# Substitutions in a minibinder against a 2'-phosphotransferase

The starting design is a helical minibinder of 65 residues, modelled against a eukaryotic 2'-phosphotransferase.

Target: MKKSYGGKRRDDNPDVGLSKKLAWLLRHGAEKEGLNMGSDGYVLLQEIMSRNDFSTITFDKVKSVVDNNDKKRFEMIQKEHNGKIEWFIRASQGHTISSINDEELLDKISLDVASSLGIVVHGTYKQFWEPISKEGLKTMQRNHIHFAIGYPGDKEVISGMRKTCDVYIEIDLVKAINDGIDFFMSKNNVVLTSGINKVLPPKYFKVVKDRNGKILFAQPEKLVEQKDDNKEEIEEQKQSN

Starting design: MDIDELEDELDDILDDYYFGGAKNPYEELYLFAQRELGISIKEAEELAQKMDMEEFYEYFREKLR

Predicted complex (target, then binder):
Amino acid sequence: MKKSYGGKRRDDNPDVGLSKKLAWLLRHGAEKEGLNMGSDGYVLLQEIMSRNDFSTITFDKVKSVVDNNDKKRFEMIQKEHNGKIEWFIRASQGHTISSINDEELLDKISLDVASSLGIVVHGTYKQFWEPISKEGLKTMQRNHIHFAIGYPGDKEVISGMRKTCDVYIEIDLVKAINDGIDFFMSKNNVVLTSGINKVLPPKYFKVVKDRNGKILFAQPEKLVEQKDDNKEEIEEQKQSN
Amino acid sequence: MDIDELEDELDDILDDYYFGGAKNPYEELYLFAQRELGISIKEAEELAQKMDMEEFYEYFREKLR
């Protein structure tokens, strides 16, 4: 079976696939390339298709890449533009362009939804766990920290966690939302946050496991939020076990 | 390892950066740099402070050649 863009070896069209070109333009390159991108991330498809590097690429090919993308990386819609109905395209998430409004792209996760999502997990490697355990997860040059719902191999995990990850960080989503951290859901079921000042602190890590299921870290889950509220009272009363 | 396979791996890492995989693609690049180019993770982190992701990707592609 021949791999598609993003995992392909040497396909016909240049080593860079159509999906890769679209993703770069829509997430990062729009301003550099002079594309008119709305705050919702949508760009007129014709602006993209008129580019020289798209001169041999048809609408049907673009539509096929969008519709058949197993990671649901793109969305296409028709809108009125200059009195005509025209196609627009955007990336589903992963934008670094600062003019993008998160709330227009993503659905904010309510506390009720968070309580029902199940396991929310971030993949990493053993080499990075020690710094993360002390400093937290960081957005780096992206707008958000990304999480999957469930572990690799689960039916609902769309955004790839690479098979080579060997540390999995489950977060306490409910606790983080109760503490005022906003989380968002993309249309392809990726959970996203900017954390606190671009960091999700380790106090929100619920359980951290290696690939074999060995627990590397676990928070005392009981009453963590109540514990913080009652800590001063307990210390004043000099109660402890 | 075949240069084409290494470039495919870099392309996969860049895809994860663009599509927002549930991990940190900089970690992938740092591990790639250490394994394939002999660049320590600390040195790769320092380079990351000076470059955007596309520049970083091209830097590694050039080093493979």

The binder's first helix sets Y18 and F19 against the target helix bearing W24 and R27. The following loop reaches target G123 and R142, and the second helix lies across target Y125 and F128. All structures and outcomes here are computed, so designs are judged by their predicted interfaces rather than by measured affinity.

## 1. Position 52

D to T at position 52 leaves predicted binding essentially unchanged. This loop residue trades a glancing contact with target Q141 for one with target K32, suggesting that it contributes little. The starting design stays.

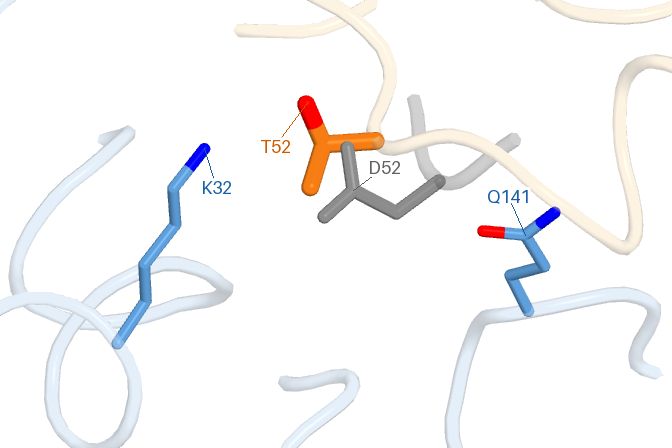
D to T at position 52 near target K32 and Q141, with the old side chain gray, the new one orange and target residues blue. In every panel, a dashed line is a polar contact in that particular model; the text follows the consensus of the predictions, so the two can differ.

## 2. Position 23

With K to S at position 23, the binder is predicted to bind better. The loop lysine lay against target C165 and R162, bringing two positive charges together. Serine keeps the backbone hydrogen bond to target R142 and settles against G123 and M161, while binder A22 gains a backbone bond to target G160. Less repulsion and a closer loop fit probably both help. This becomes the best design so far.

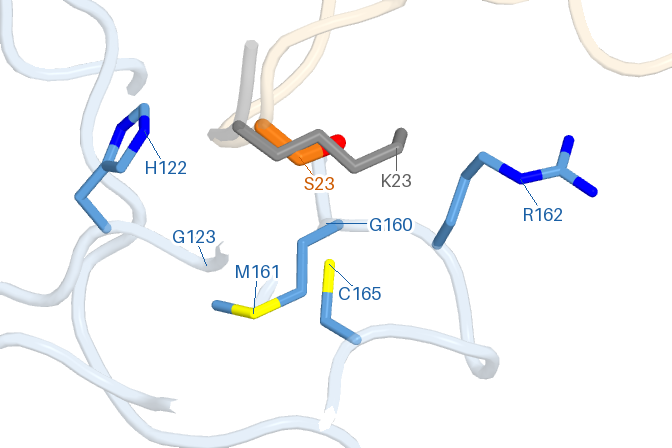
K to S at position 23, with target G123, M161, R162 and C165.

## 3. Position 27

E to D at position 27 is predicted to destabilize the complex. From the second helix, glutamate hydrogen-bonds to target T124 and rests on Y125 and F128. Aspartate has the same charge but is one carbon shorter and may not reach, though the mutant's placement is too uncertain to confirm this. E27 stays.

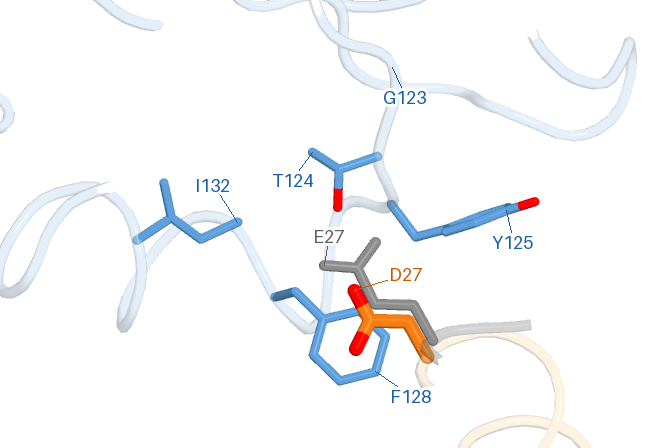
E to D at position 27, with target T124, Y125 and F128.

## 4. Positions 17 and 28

This mutant combines Y to W at position 17 with E to D at position 28, and the modelled interface improves. In the first helix, the larger ring gives up a hydrogen bond to target H28 but covers both H28 and W24. In the second, D28 keeps glutamate's hydrogen bond to target Y125 and salt bridge to R162. Binder S23 also gains a bond to the backbone of target R162. Broader aromatic packing or a snugger acid could be responsible, and both substitutions are carried forward.

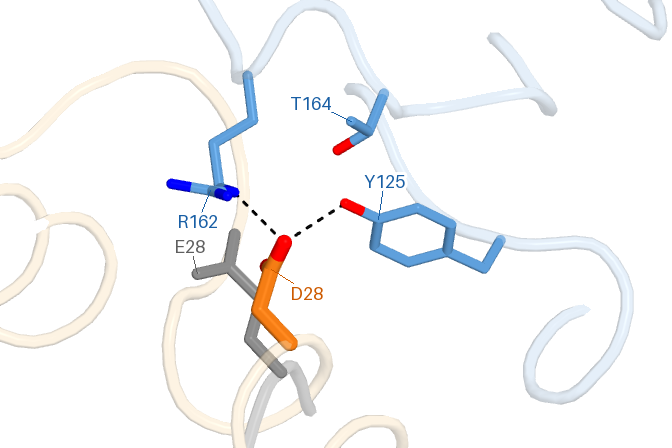
E to D at position 28, with target Y125, R162 and T164.

## 5. Positions 3 and 22

Predicted binding holds about level with I to L at position 3 and A to G at position 22. Position 3 makes no lasting target contact. In the loop, glycine keeps the backbone bond to target G123 but loses the one to G160, along with alanine's packing on F147, A148 and M161. The contacts do not explain why this costs so little. Neither substitution is kept.

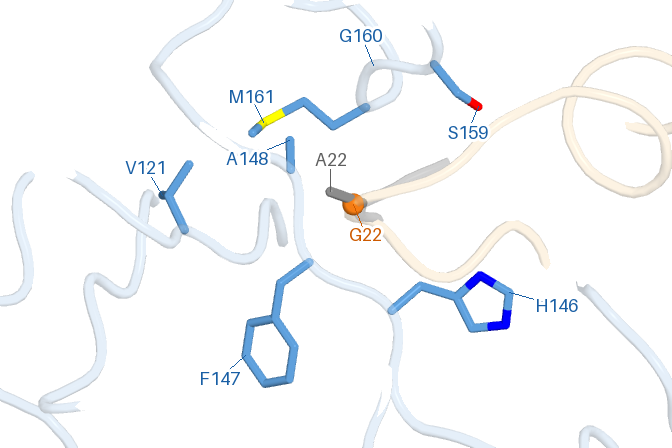
A to G at position 22, with target F147, A148, G160 and M161.

## 6. Position 18

Y to L at position 18 makes little difference to predicted binding. Like tyrosine, leucine lies against target K20 and W24 and bonds to R27 through its backbone; it also touches Y5 and A23. An aliphatic side chain apparently serves about as well as a ring, and Y18 stays.

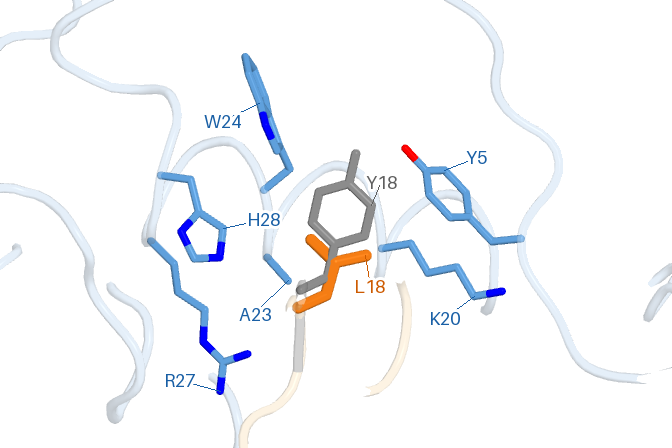
Y to L at position 18, with target Y5, K20, A23, W24 and R27.

## 7. Positions 18 and 22

Pairing Y to L at position 18 with A to G at position 22 is neither favored nor disfavored by the calculation. L18 preserves tyrosine's contacts, while G22 again sheds alanine's packing. New backbone bonds, from binder D12 to target R162 and binder G21 to target M161, may offset this and the lost salt bridge between binder D16 and target R162. The pair is dropped.

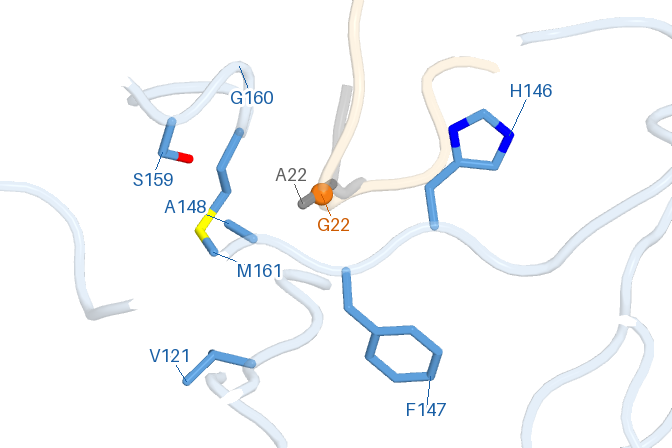
A to G at position 22, with target F147, A148, G160 and M161.

## 8. Positions 12 and 14

After D to N at position 12 and L to Y at position 14, predicted binding is reduced. Both lie in the first helix, where position 12 only grazes target R162 and position 14 has no persistent contact. Binder S23 loses its bond to that arginine's backbone. Removing a negative charge near arginine might hurt, but the contacts single out neither substitution. Both are discarded.

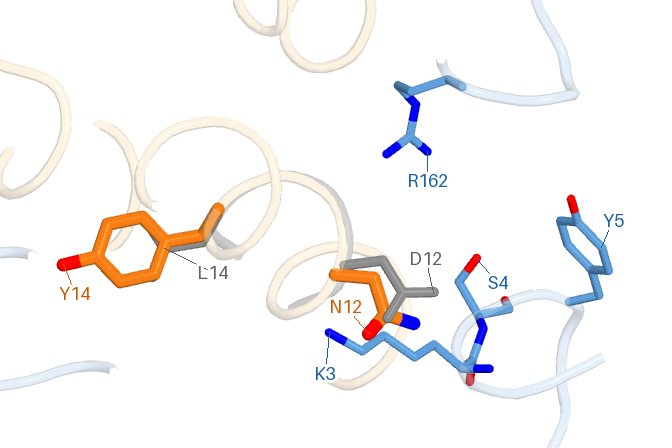
D to N at position 12 and L to Y at position 14, with target K3, S4, Y5 and R162.

## 9. Position 26

Y to L at position 26 is predicted to stabilize the complex. Early in the second helix, tyrosine touched and hydrogen-bonded to target Q141. Leucine forgoes the bond but packs against both Q141 and M140, whose nonpolar side chain plausibly suits it. Binder W17 also shifts from target W24 toward Q141 and R142. This is now the best design so far.

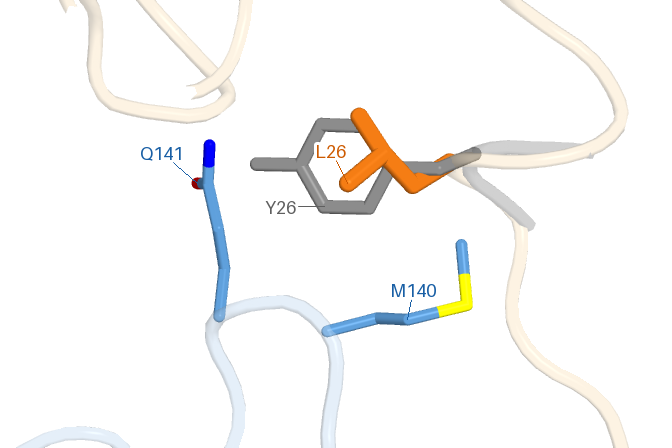
Y to L at position 26, with target M140 and Q141.

## 10. Position 48

The modelled interface is much the same with A to T at position 48. This third-helix residue bonds to target Q141 through its backbone, which threonine can do as readily as alanine. A48 is retained.

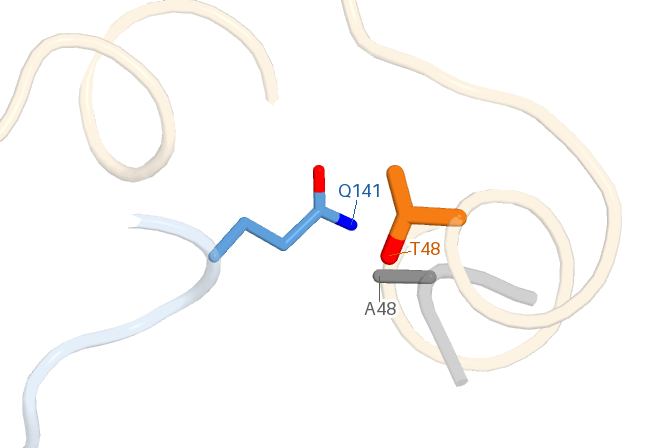
A to T at position 48, with target Q141.

## 11. Positions 4 and 7

The calculation favors D to L at position 4 together with E to I at position 7. Neither of these first-helix positions holds a steady target contact before or after. Elsewhere, binder F19 gains a backbone bond to target R27 and binder D28 bonds to target T164, while binder G21 loses bonds to target R142 and G160. The effect seems indirect, and the contacts leave its cause open. Both substitutions join the best design so far.

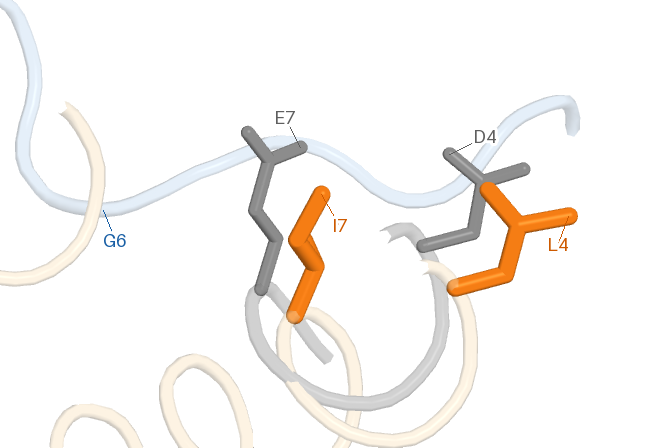
D to L at position 4 and E to I at position 7, with target G6.

## 12. Positions 18 and 21

With Y to L at position 18 and G to E at position 21, the modelled interface deteriorates. L18 keeps target W24 and R27 but loses Y5 and H28. In the loop, E21 forms a salt bridge to target R73 and hydrogen bonds to Q93 and H146, yet binder D12 and D28 lose their bonds to target R162 and T164, respectively. Since leucine was tolerated earlier, glutamate is the likelier cause, perhaps by straining the loop, though it is not tested alone. Neither is kept.

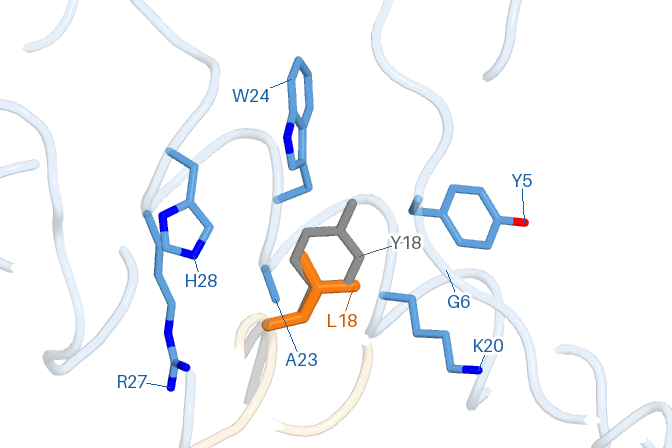
Y to L at position 18, with target Y5, W24, R27 and H28.

## 13. Positions 18 and 51

Y to L at position 18 plus M to Y at position 51 leaves predicted binding about where it was. L18 again loses target Y5 and H28, while loop residue 51 goes from brushing target Q141 to bonding with it through the backbone. These changes may be minor or may cancel. The best design so far stands.

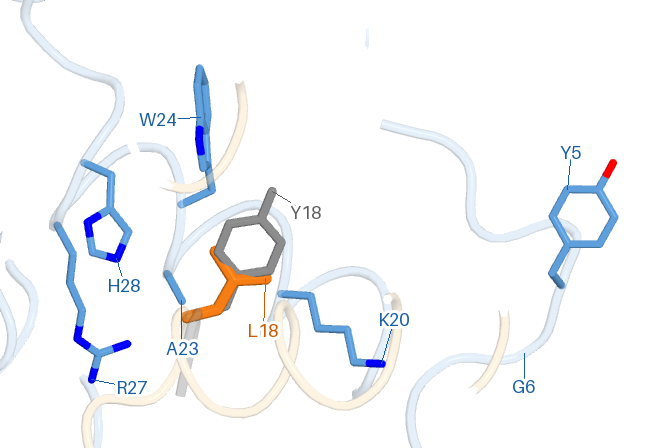
Y to L at position 18, with target Y5, W24, R27 and H28.

## 14. Positions 28 and 48

A mutant with D to E at position 28 and A to M at position 48 is predicted to bind far worse. E28 keeps the hydrogen bonds to target Y125 and T164 and the salt bridge to R162, though its packing shifts from R162 to T164. M48 presses on target Q141 and loses the backbone bond that alanine and threonine both made. Either longer side chain could crowd the interface, and their effects cannot be separated. Both are rejected.

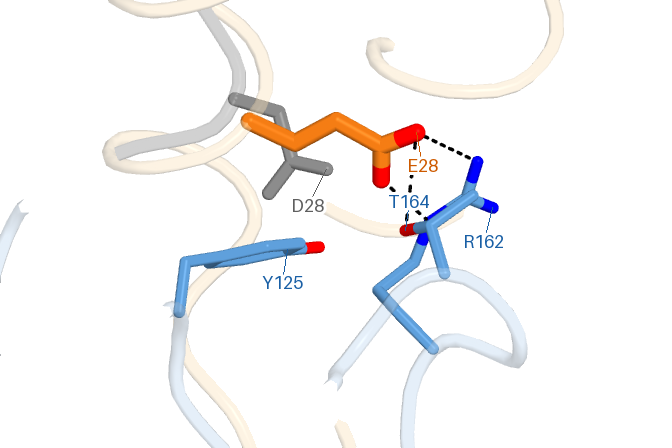
D to E at position 28, with target Y125, R162 and T164.

## 15. Position 53

For M to F at position 53, predicted binding is effectively unchanged. This fourth-helix residue goes from skimming target Q141 to making a backbone bond with it, but the ring finds no packing partner on the target, which may explain the flat result. M53 stays.

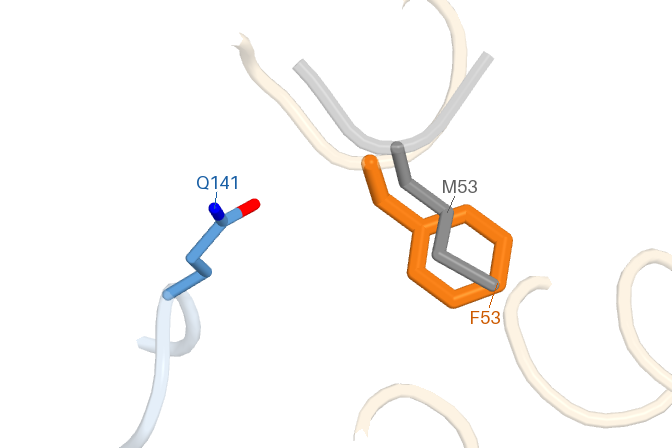
M to F at position 53, with target Q141.

## What this target wants from a binder

The overall best is mutant 11, which carries L4, I7, W17, S23, L26 and D28. It is predicted to bind far better than the starting design, with a confidently modelled interface.

Final design: MDILELIDELDDILDDWYFGGASNPLEDLYLFAQRELGISIKEAEELAQKMDMEEFYEYFREKLR

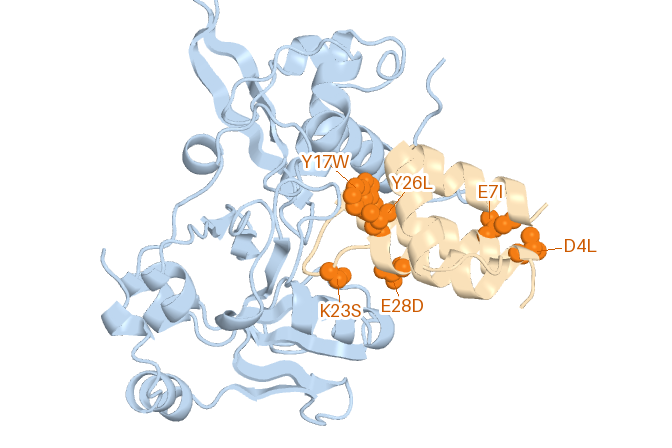
The final complex, with the target pale blue, the binder pale orange and the side chains that differ from the start as orange spheres.

The predictions favor a compact binder loop against target G123 and M161, with small, uncharged S23 beside target R162. In the second helix, they favor L26 on target M140, the full-length glutamate E27 at target T124, and an acid at position 28 pairing with target R162. Binder Y30, L31 and I41 cover target F128, although they were never varied.

The first helix contributes large hydrophobic side chains at positions 17 to 19, with tyrosine or leucine acceptable at 18, and acids D15 and D16 facing target K20 and R162. W17 with D28, and L4 with I7, are supported only as pairs.

The calculations argue against lysine at binder position 23 and aspartate at 27. Less certainly, they warn against glutamate at 21, N12 with Y14, and especially E28 with M48. An extra hydrogen bond or salt bridge does not by itself ensure better predicted binding.